Researcher: Which target is this, and what does the binder look like at the start? Here are the two sequences.
Target, a GrpB-like predicted nucleotidyltransferase (UPF0157 family) from Alphaproteobacteria: MPVRIVPHDPRWTEAFASEACALRRALGPTASGIHHIGSTAIPGIRAKPIIDILIETPALDELASRTSGMRALGYEAMGAFGIPGRLYYRKETPDGVRTHHVHAFAQGSEHARRHLAFRDYLIAHPEIARTYSDLKVALTQGGTTNADAYIDGKDPFIQRTEREALAWWLASRR
Starting nanobody: QVQLVESGGGLVQPGRSLRLSCAASGYISLSSLMAWYRQAPGKQRELVASIRYAGGIKYADSVKGRFTISRDNGKNTVYLQMNSLKPEDTAVYYCNVNRKSYWGQGTQVTVSS

Computed backbone of the complex, before any changes:
Amino acid sequence: MPVRIVPHDPRWTEAFASEACALRRALGPTASGIHHIGSTAIPGIRAKPIIDILIETPALDELASRTSGMRALGYEAMGAFGIPGRLYYRKETPDGVRTHHVHAFAQGSEHARRHLAFRDYLIAHPEIARTYSDLKVALTQGGTTNADAYIDGKDPFIQRTEREALAWWLASRR
Amino acid sequence: QVQLVESGGGLVQPGRSLRLSCAASGYISLSSLMAWYRQAPGKQRELVASIRYAGGIKYADSVKGRFTISRDNGKNTVYLQMNSLKPEDTAVYYCNVNRKSYWGQGTQVTVSS
Repeated sequence: MPVRIVPHDPRWTEAFASEACALRRALGPTASGIHHIGSTAIPGIRAKPIIDILIETPALDELASRTSGMRALGYEAMGAFGIPGRLYYRKETPDGVRTHHVHAFAQGSEHARRHLAFRDYLIAHPEIARTYSDLKVALTQGGTTNADAYIDGKDPFIQRTEREALAWWLASRR
Repeated sequence: QVQLVESGGGLVQPGRSLRLSCAASGYISLSSLMAWYRQAPGKQRELVASIRYAGGIKYADSVKGRFTISRDNGKNTVYLQMNSLKPEDTAVYYCNVNRKSYWGQGTQVTVSS
């Protein structure tokens, strides 16, 4: 699968806000937190134009019972998709272009913390965010368009930066 | 620095099951590729199964329908449930994270009557 990254689009914030409103209506109190995550949530970096959304819930079983509401919004329900404790949903345009990913977890879970820590760290550290964006450019300019090769090229940066972000995030809140 | 330790291998009769576990010490990113490879005597190492957080699950054709990979990020562990084992599954099984980055020492699986 070819990988396409684009400059940051400030309309992604509005796209998230609109979707979050629809998600809150469909899911009600079971969506105790709805967060914009991933690269489209970080100003000034290049990203695949996919809105990644984290939902926290006090009751994962109750959220799962609302899958018909998710489908009415155009989502495909994927279940855990290999990750115990996750509910995963994805949405595409009618012609098959992926637009949204939703990851739902129990509130306060390690998954939720790691997603939020990464986002907040890069927002707070624009030079690190620029390094990440430059890495993405380098990985896509040299003819590396395969998704596996792109992800493999990012792995050392992601491995180090996620660890740093989580430590920073926990220290700033305790 | 990540260290990977496999467990759950052994000697079993054909048709039986084993569950392999691979515990990681150290930090594993959410986006990491986690995988199981195997190497039979005199053969090259081959991919058995892999899993990414959002990118799905892949299996070698020879194990589809019999083996299941999963990961528990809270425990830093990847699993391989191996059902309906055949003598051809005999190999050293290796845990891998991020394709070239981290490898375990391997665990022997022997399927013989």
Binder residues are numbered sequentially along the chain shown, not by an antibody scheme. How does the starting design sit?

Modeller: All three CDRs take part. In CDR1, Tyr27 hydrogen-bonds to target Arg114 and Glu162, and Leu30 packs against Arg114 and His115. In CDR2, Tyr53 settles among target Ile83, His103, Phe105, His111 and His115, while Arg52 and Lys58 form salt bridges with Asp152 and Asp148. Arg99 in CDR3 pairs with both of those aspartates. The framework helps too: Arg71 meets the loop at Gly82 and Ile83, and Asn73 hydrogen-bonds to His111. Bear in mind that the structures and the outcomes are both computed; no experiment has tested them.

Researcher: Trial 1 puts phenylalanine in place of Ser31, in CDR1. Is this variant expected to gain, keep or lose binding to the target?

Modeller: It is likely to gain binding, so it becomes the parent sequence. Ser31 makes only slight contact with target Asp155, Ile158 and Glu162. Phe31 packs against His115, Ile158 and Glu162. The likely reason is that a large aromatic ring covers surface that a small serine leaves open.

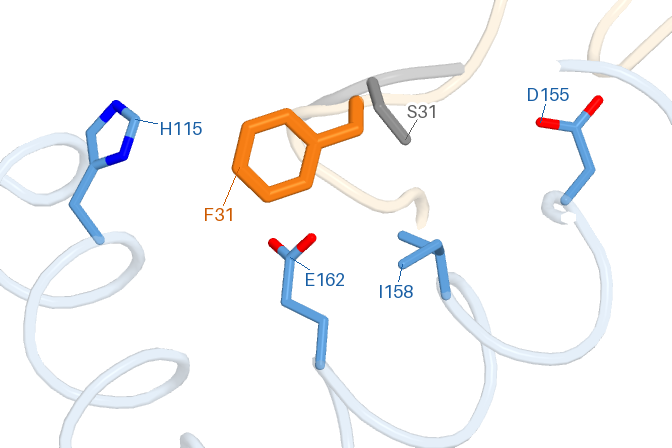
Phenylalanine in place of Ser31, near target His115, Asp155, Ile158 and Glu162; the old side chain is gray, the new one orange and the target's residues blue. These views use one predicted model apiece and draw its polar contacts as dashes; only those that persist from model to model count as bonds in the text.

Researcher: Trial 2 makes two changes to that parent: glutamine in place of Tyr27 in CDR1, and valine in place of Ile57 in CDR2. Keep or toss, binding-wise?

Modeller: Toss; predicted binding worsens greatly, and the parent sequence stands. Tyr27 packs on target Arg114, Glu162 and Arg163 and hydrogen-bonds to Glu162, whereas Ile57 only grazes Phe81 and Gly82. The variant has no reliable predicted pose, so its contacts can't be compared. Glutamine lacks tyrosine's aromatic ring, which may matter here, but the trial can't separate the two changes.

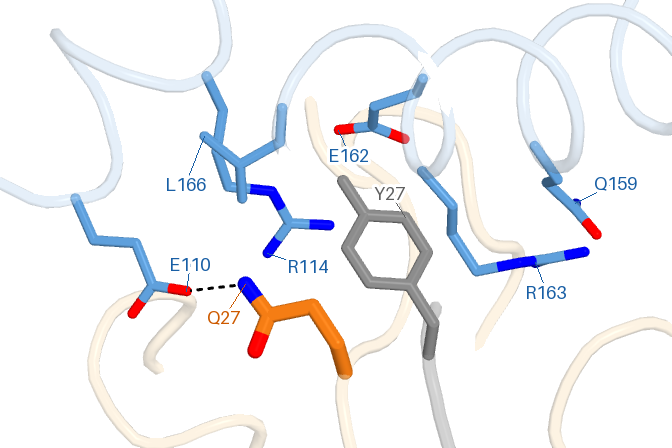
Glutamine in place of Tyr27, near target Glu110, Arg114, Gln159, Glu162, Arg163 and Leu166.

Researcher: Trial 3 tries serine in place of Ala54, in CDR2. Is it true that this would leave binding to the target unaffected?

Modeller: Yes, predicted binding is essentially unaffected, and the parent sequence stays as it is. Residue 54 meets target Tyr88 through a backbone hydrogen bond, and that bond is there with either residue. Serine is only slightly larger than alanine, so it probably fits the same space.

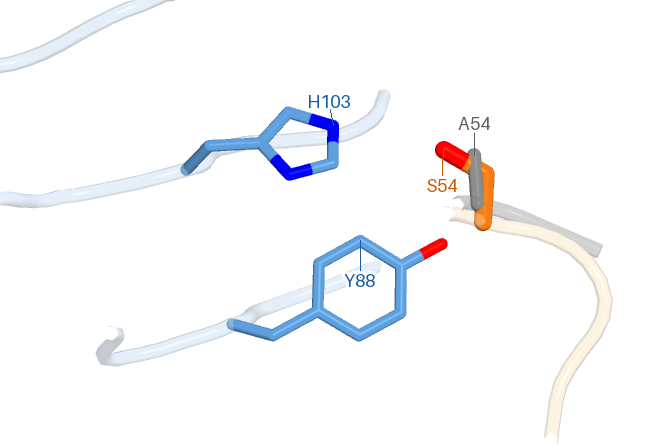
Serine in place of Ala54, near target Tyr88 and His103.

Researcher: Trial 4 puts alanine in place of Ser29, in CDR1. Should I expect this variant to keep, gain or lose binding?

Modeller: It is likely to lose binding, and by a wide margin, so the parent sequence is kept. Ser29 packs on target Gln159, hydrogen-bonds to it through the backbone, and also hydrogen-bonds to Glu162. Alanine has no hydroxyl, so it can't replace a side-chain hydrogen bond. That is a plausible cause, though the variant yields no dependable pose to confirm it.

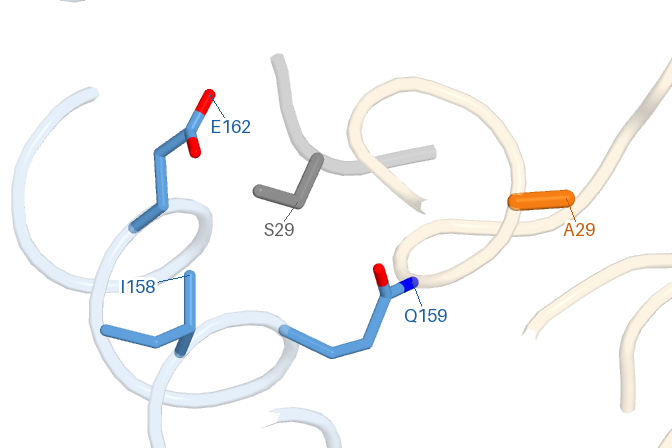
Alanine in place of Ser29, laid onto the earlier design's pose, near target Ile158, Gln159 and Glu162.

Researcher: Trial 5 is tryptophan in place of Ile28, the neighbouring CDR1 position. Keep or toss?

Modeller: Toss; binding is predicted to become far worse, and the parent sequence remains. Ile28 has one listed contact, a backbone hydrogen bond to target Arg114. The model settles on no trustworthy pose for the tryptophan variant, so the contacts don't explain the drop. Tryptophan's much greater bulk may be hard to accommodate here.

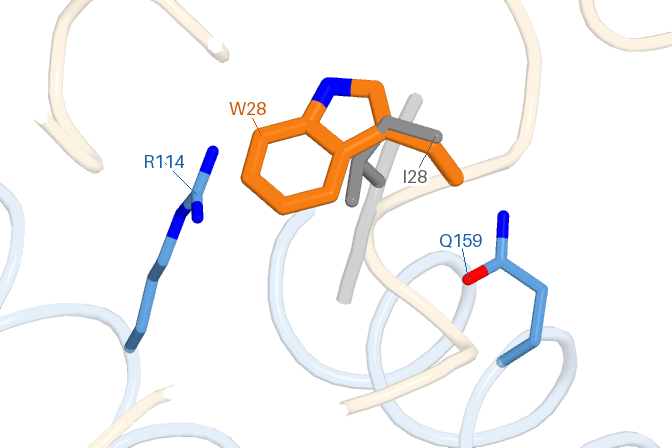
Tryptophan in place of Ile28, laid onto the earlier design's pose, near target Arg114 and Gln159.

Researcher: Trial 6 moves to CDR3, with asparagine in place of Arg99. Is it true that binding would be unaffected?

Modeller: Yes, it is predicted to stay about the same, so the parent sequence doesn't change. Arg99 forms salt bridges with target Asp148 and Asp152. Asn99 gives up the charge and its contact with Asp148, but packs on Asp152 and hydrogen-bonds to it. Elsewhere, Arg52 now packs on Asp148, while Tyr53 no longer packs on Phe105. A polar side chain seems to be enough at this position.

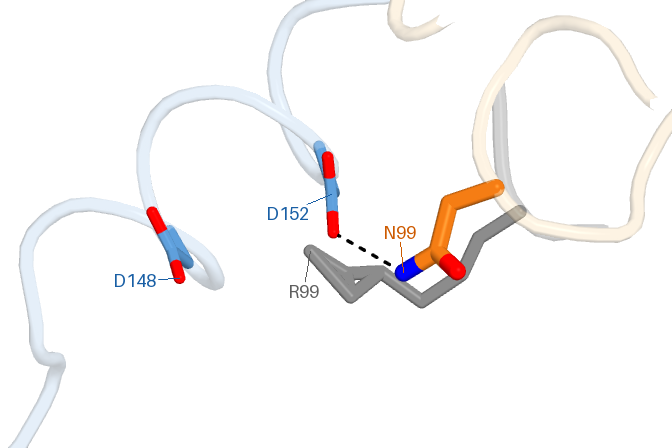
Asparagine in place of Arg99, near target Asp148 and Asp152.

Researcher: Trial 7 pairs arginine in place of Leu33, in CDR1, with asparagine in place of Gly56, in CDR2. Is the double variant expected to gain, keep or lose binding?

Modeller: It is likely to gain binding, and both changes pass into the parent sequence. Leu33 merely brushes target Asp152; Arg33 forms a salt bridge with it and packs on Asp148. Asn56 makes only slight contact with Phe81 and Arg90. Ser32 and Asn98 also gain hydrogen bonds, to Asp155 and to the backbone of Asp152, while Arg99 loses its salt bridge with Asp152. Positive charge beside the aspartates is a reasonable explanation, but the gain belongs to the pair.

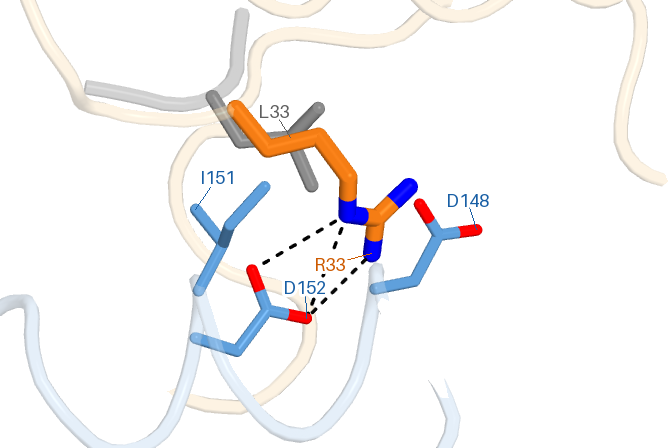
Arginine in place of Leu33, near target Asp148, Ile151 and Asp152.

Researcher: Trial 8 changes two residues of the new parent: valine in place of Ser29 in CDR1, and threonine in place of Arg52 in CDR2. Keep or toss?

Modeller: Toss; predicted binding falls sharply, and the parent sequence holds. Ser29 hydrogen-bonds to target Glu162 and, through its backbone, to Gln159. Arg52 forms a salt bridge with Asp148 and packs on Ile151. Valine can't hydrogen-bond through its side chain and threonine carries no charge, so either change could hurt. With no firm pose for the variant, the blame can't be divided.

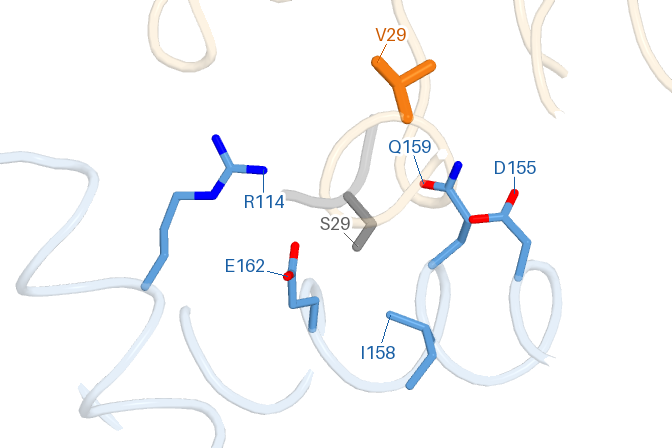
Valine in place of Ser29, laid onto the earlier design's pose, near target Arg114, Asp155, Ile158, Gln159 and Glu162.

Researcher: Trial 9 puts serine in place of Arg33, in CDR1, and threonine in place of Val97, in CDR3. Is it true that binding would be left unaffected?

Modeller: No, binding is predicted to drop a long way, so the parent sequence stays. Arg33 has its salt bridge with target Asp152 and its packing on Asp148; Ser33 keeps only a slight touch on Asp152. Val97's faint contact with Gln159 disappears with threonine, and Asn98 loses its hydrogen bond to the backbone of Asp152. Loss of the charge at 33 may contribute, but the two changes are not tested apart.

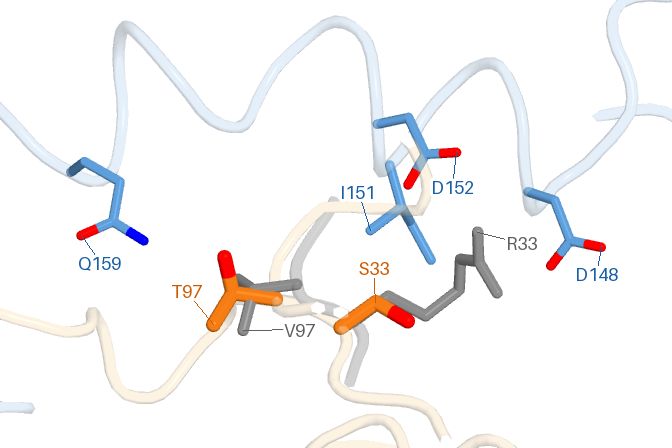
Serine in place of Arg33 and threonine in place of Val97, near target Asp148, Ile151, Asp152 and Gln159.

Researcher: Trial 10 combines threonine in place of Ser29 with proline in place of Arg33, both in CDR1. Is this variant likely to keep, gain or lose binding?

Modeller: It is likely to lose binding, again heavily, and the parent sequence is retained. Thr29 still packs on target Ile158 and Gln159, but the hydrogen bonds to Gln159 and Glu162 are gone. Pro33 packs on Ile151 and has no charge to offer Asp152. Arg99 packs on Asp148 and Asp152 instead, which evidently doesn't compensate. This trial alone can't say which change costs more.

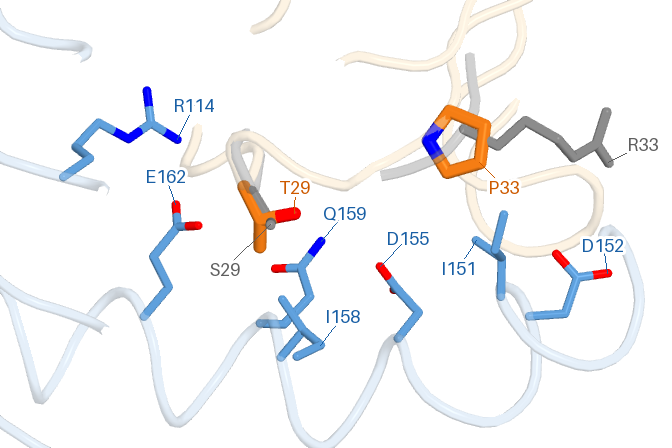
Threonine in place of Ser29 and proline in place of Arg33, near target Arg114, Ile151, Asp152, Asp155, Ile158, Gln159 and Glu162.

Researcher: Trial 11 is methionine in place of Leu30, in CDR1. Keep or toss?

Modeller: Either; predicted binding is about the same, and the parent sequence is left alone. Both residues pack on target His111, Arg114 and His115, and both keep the backbone hydrogen bond to Glu162. Methionine and leucine are similar in size and both nonpolar, which probably explains the even result.

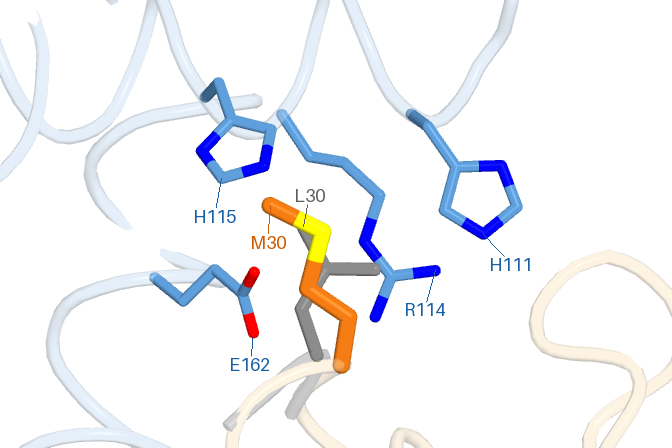
Methionine in place of Leu30, near target His111, Arg114, His115 and Glu162.

Researcher: Trial 12 puts leucine in place of Gly55, in CDR2. Is it true that binding would be unaffected?

Modeller: No, binding is predicted to rise, and leucine joins the parent sequence. Gly55 only skims target Phe81, while Leu55 packs on Ala147, Asp148 and Ile151. Arg52 adds a salt bridge with Asp152, just as Arg33 loses its own contacts with Asp148 and Asp152. The gain probably comes from a nonpolar side chain covering Ala147 and Ile151, which glycine can't do.

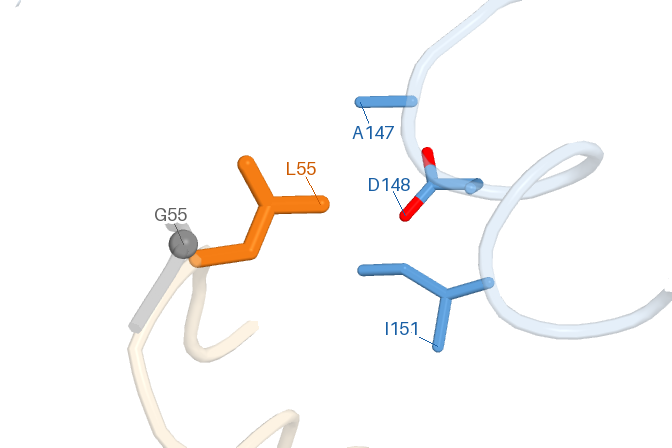
Leucine in place of Gly55, near target Ala147, Asp148 and Ile151.

Researcher: Trial 13 tests threonine in place of Ser29 by itself. Is it expected to keep, gain or lose binding?

Modeller: It is likely to lose binding by a large margin, so the parent sequence stands. Thr29 still packs on target Ile158 and Gln159, yet both hydrogen bonds, to Gln159 and Glu162, vanish. Ser32 also loses its hydrogen bond to Gln159. Threonine keeps the hydroxyl, so its extra bulk is the likelier problem.

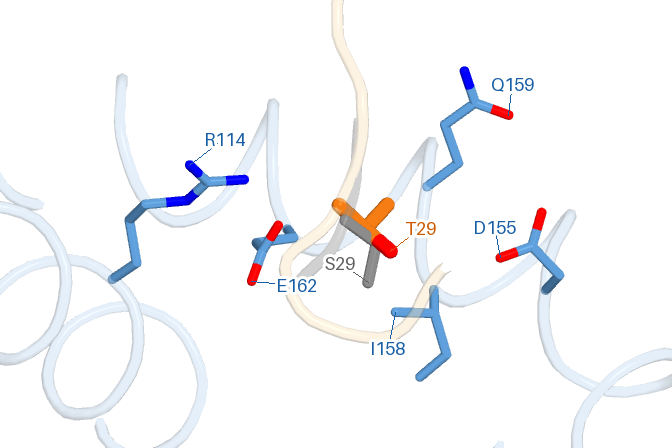
Threonine in place of Ser29, near target Arg114, Asp155, Ile158, Gln159 and Glu162.

Researcher: Trial 14 returns to CDR2, with tyrosine in place of Ala54. Keep or toss?

Modeller: Toss; predicted binding is far worse, and the parent sequence remains. Tyr54 packs on target Asp52 and His103, but the backbone hydrogen bond to Tyr88 is lost. So are Ser29's packing on Gln159 and Ser32's hydrogen bond to Asp155. A side chain this large probably can't fit without disturbing the loop.

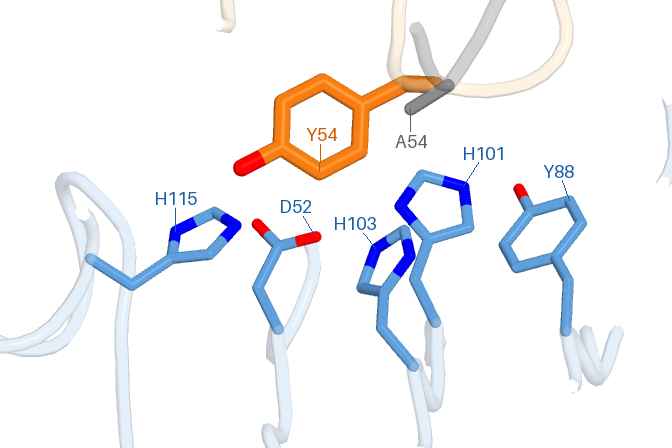
Tyrosine in place of Ala54, near target Asp52, Tyr88, His101, His103 and His115.

Researcher: Trial 15 is phenylalanine in place of Leu30, in CDR1. Is it true that binding would be unaffected?

Modeller: No, binding is predicted to drop severely, and the parent sequence is unchanged. Phe30 keeps the backbone hydrogen bond to target Glu162 and packs on Glu110, His111 and Arg114, but leaves His115. Ser32 loses its hydrogen bond to Asp155, and Leu55 its packing on Ala147. The bulkier, rigid ring probably suits this spot less well than a flexible aliphatic chain.

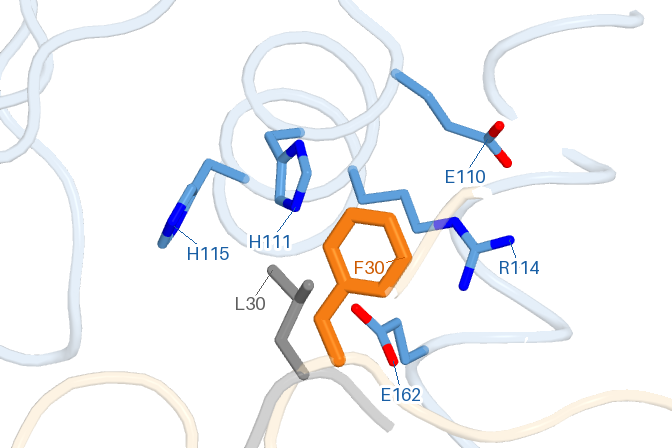
Phenylalanine in place of Leu30, near target Glu110, His111, Arg114, His115 and Glu162.

Researcher: Trial 16 puts lysine in place of Tyr53, in CDR2. Would this variant keep, gain or lose binding?

Modeller: It is likely to lose binding, and the parent sequence stays. Tyr53 packs on target Ile83, Arg86, His103 and His115 and hydrogen-bonds to His115, with a backbone hydrogen bond to Arg86. Lys53 holds no lasting contact with the target, and Ala54 loses its backbone hydrogen bond to Tyr88. Lysine has no aromatic ring to fill this site, which probably accounts for much of the loss.

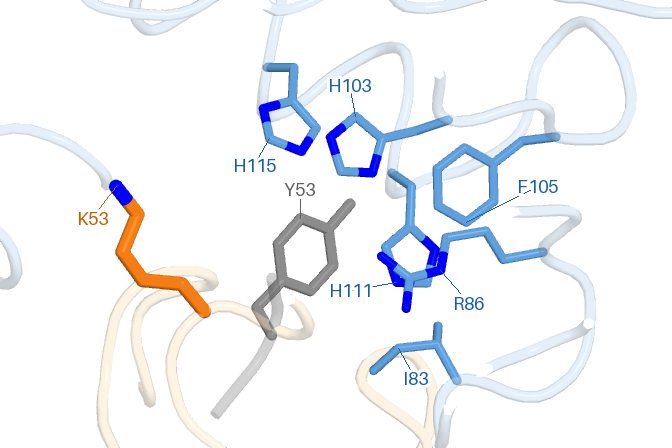
Lysine in place of Tyr53, near target Ile83, Arg86, His103, Phe105, His111 and His115.

Researcher: Which design is the best overall, then?

Modeller: It is the parent sequence as it now stands, with Phe31, Arg33, Leu55 and Asn56, and it is predicted to bind far better than the start.
Final design: QVQLVESGGGLVQPGRSLRLSCAASGYISLFSRMAWYRQAPGKQRELVASIRYALNIKYADSVKGRFTISRDNGKNTVYLQMNSLKPEDTAVYYCNVNRKSYWGQGTQVTVSS

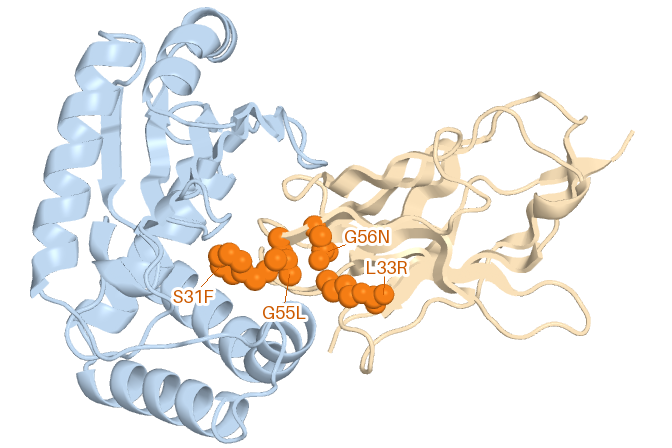
The whole final complex, with the target pale blue, the binder pale orange, and the side chains that differ from the start shown as orange spheres.

Researcher: What does this target want from a binder?

Modeller: The predictions favor a CDR1 that fits closely against the helices holding target His115, Ile158, Gln159 and Glu162. Position 29 wants serine itself: alanine and threonine each fare far worse alone, and valine does so alongside another change. Position 30 accepts leucine or methionine but not phenylalanine, while 31 rewards phenylalanine's ring. Tryptophan at 28 is best avoided, and Tyr27 is worth keeping, though its only test includes a second change.

In CDR2, position 53 wants tyrosine rather than lysine against Ile83 and the histidines. Position 54 should stay small, as alanine or serine. Leucine at 55 pays by covering Ala147 and Ile151.

Around Asp148 and Asp152, positive or polar side chains suit the acidic surface. Arg52 and Lys58 supply salt bridges in the final model, and asparagine can stand in for arginine at 99. Arginine at 33 looks useful, but every trial there carries a second change, and its own contacts fade once Leu55 arrives. The value of Asn56 is likewise unproven on its own.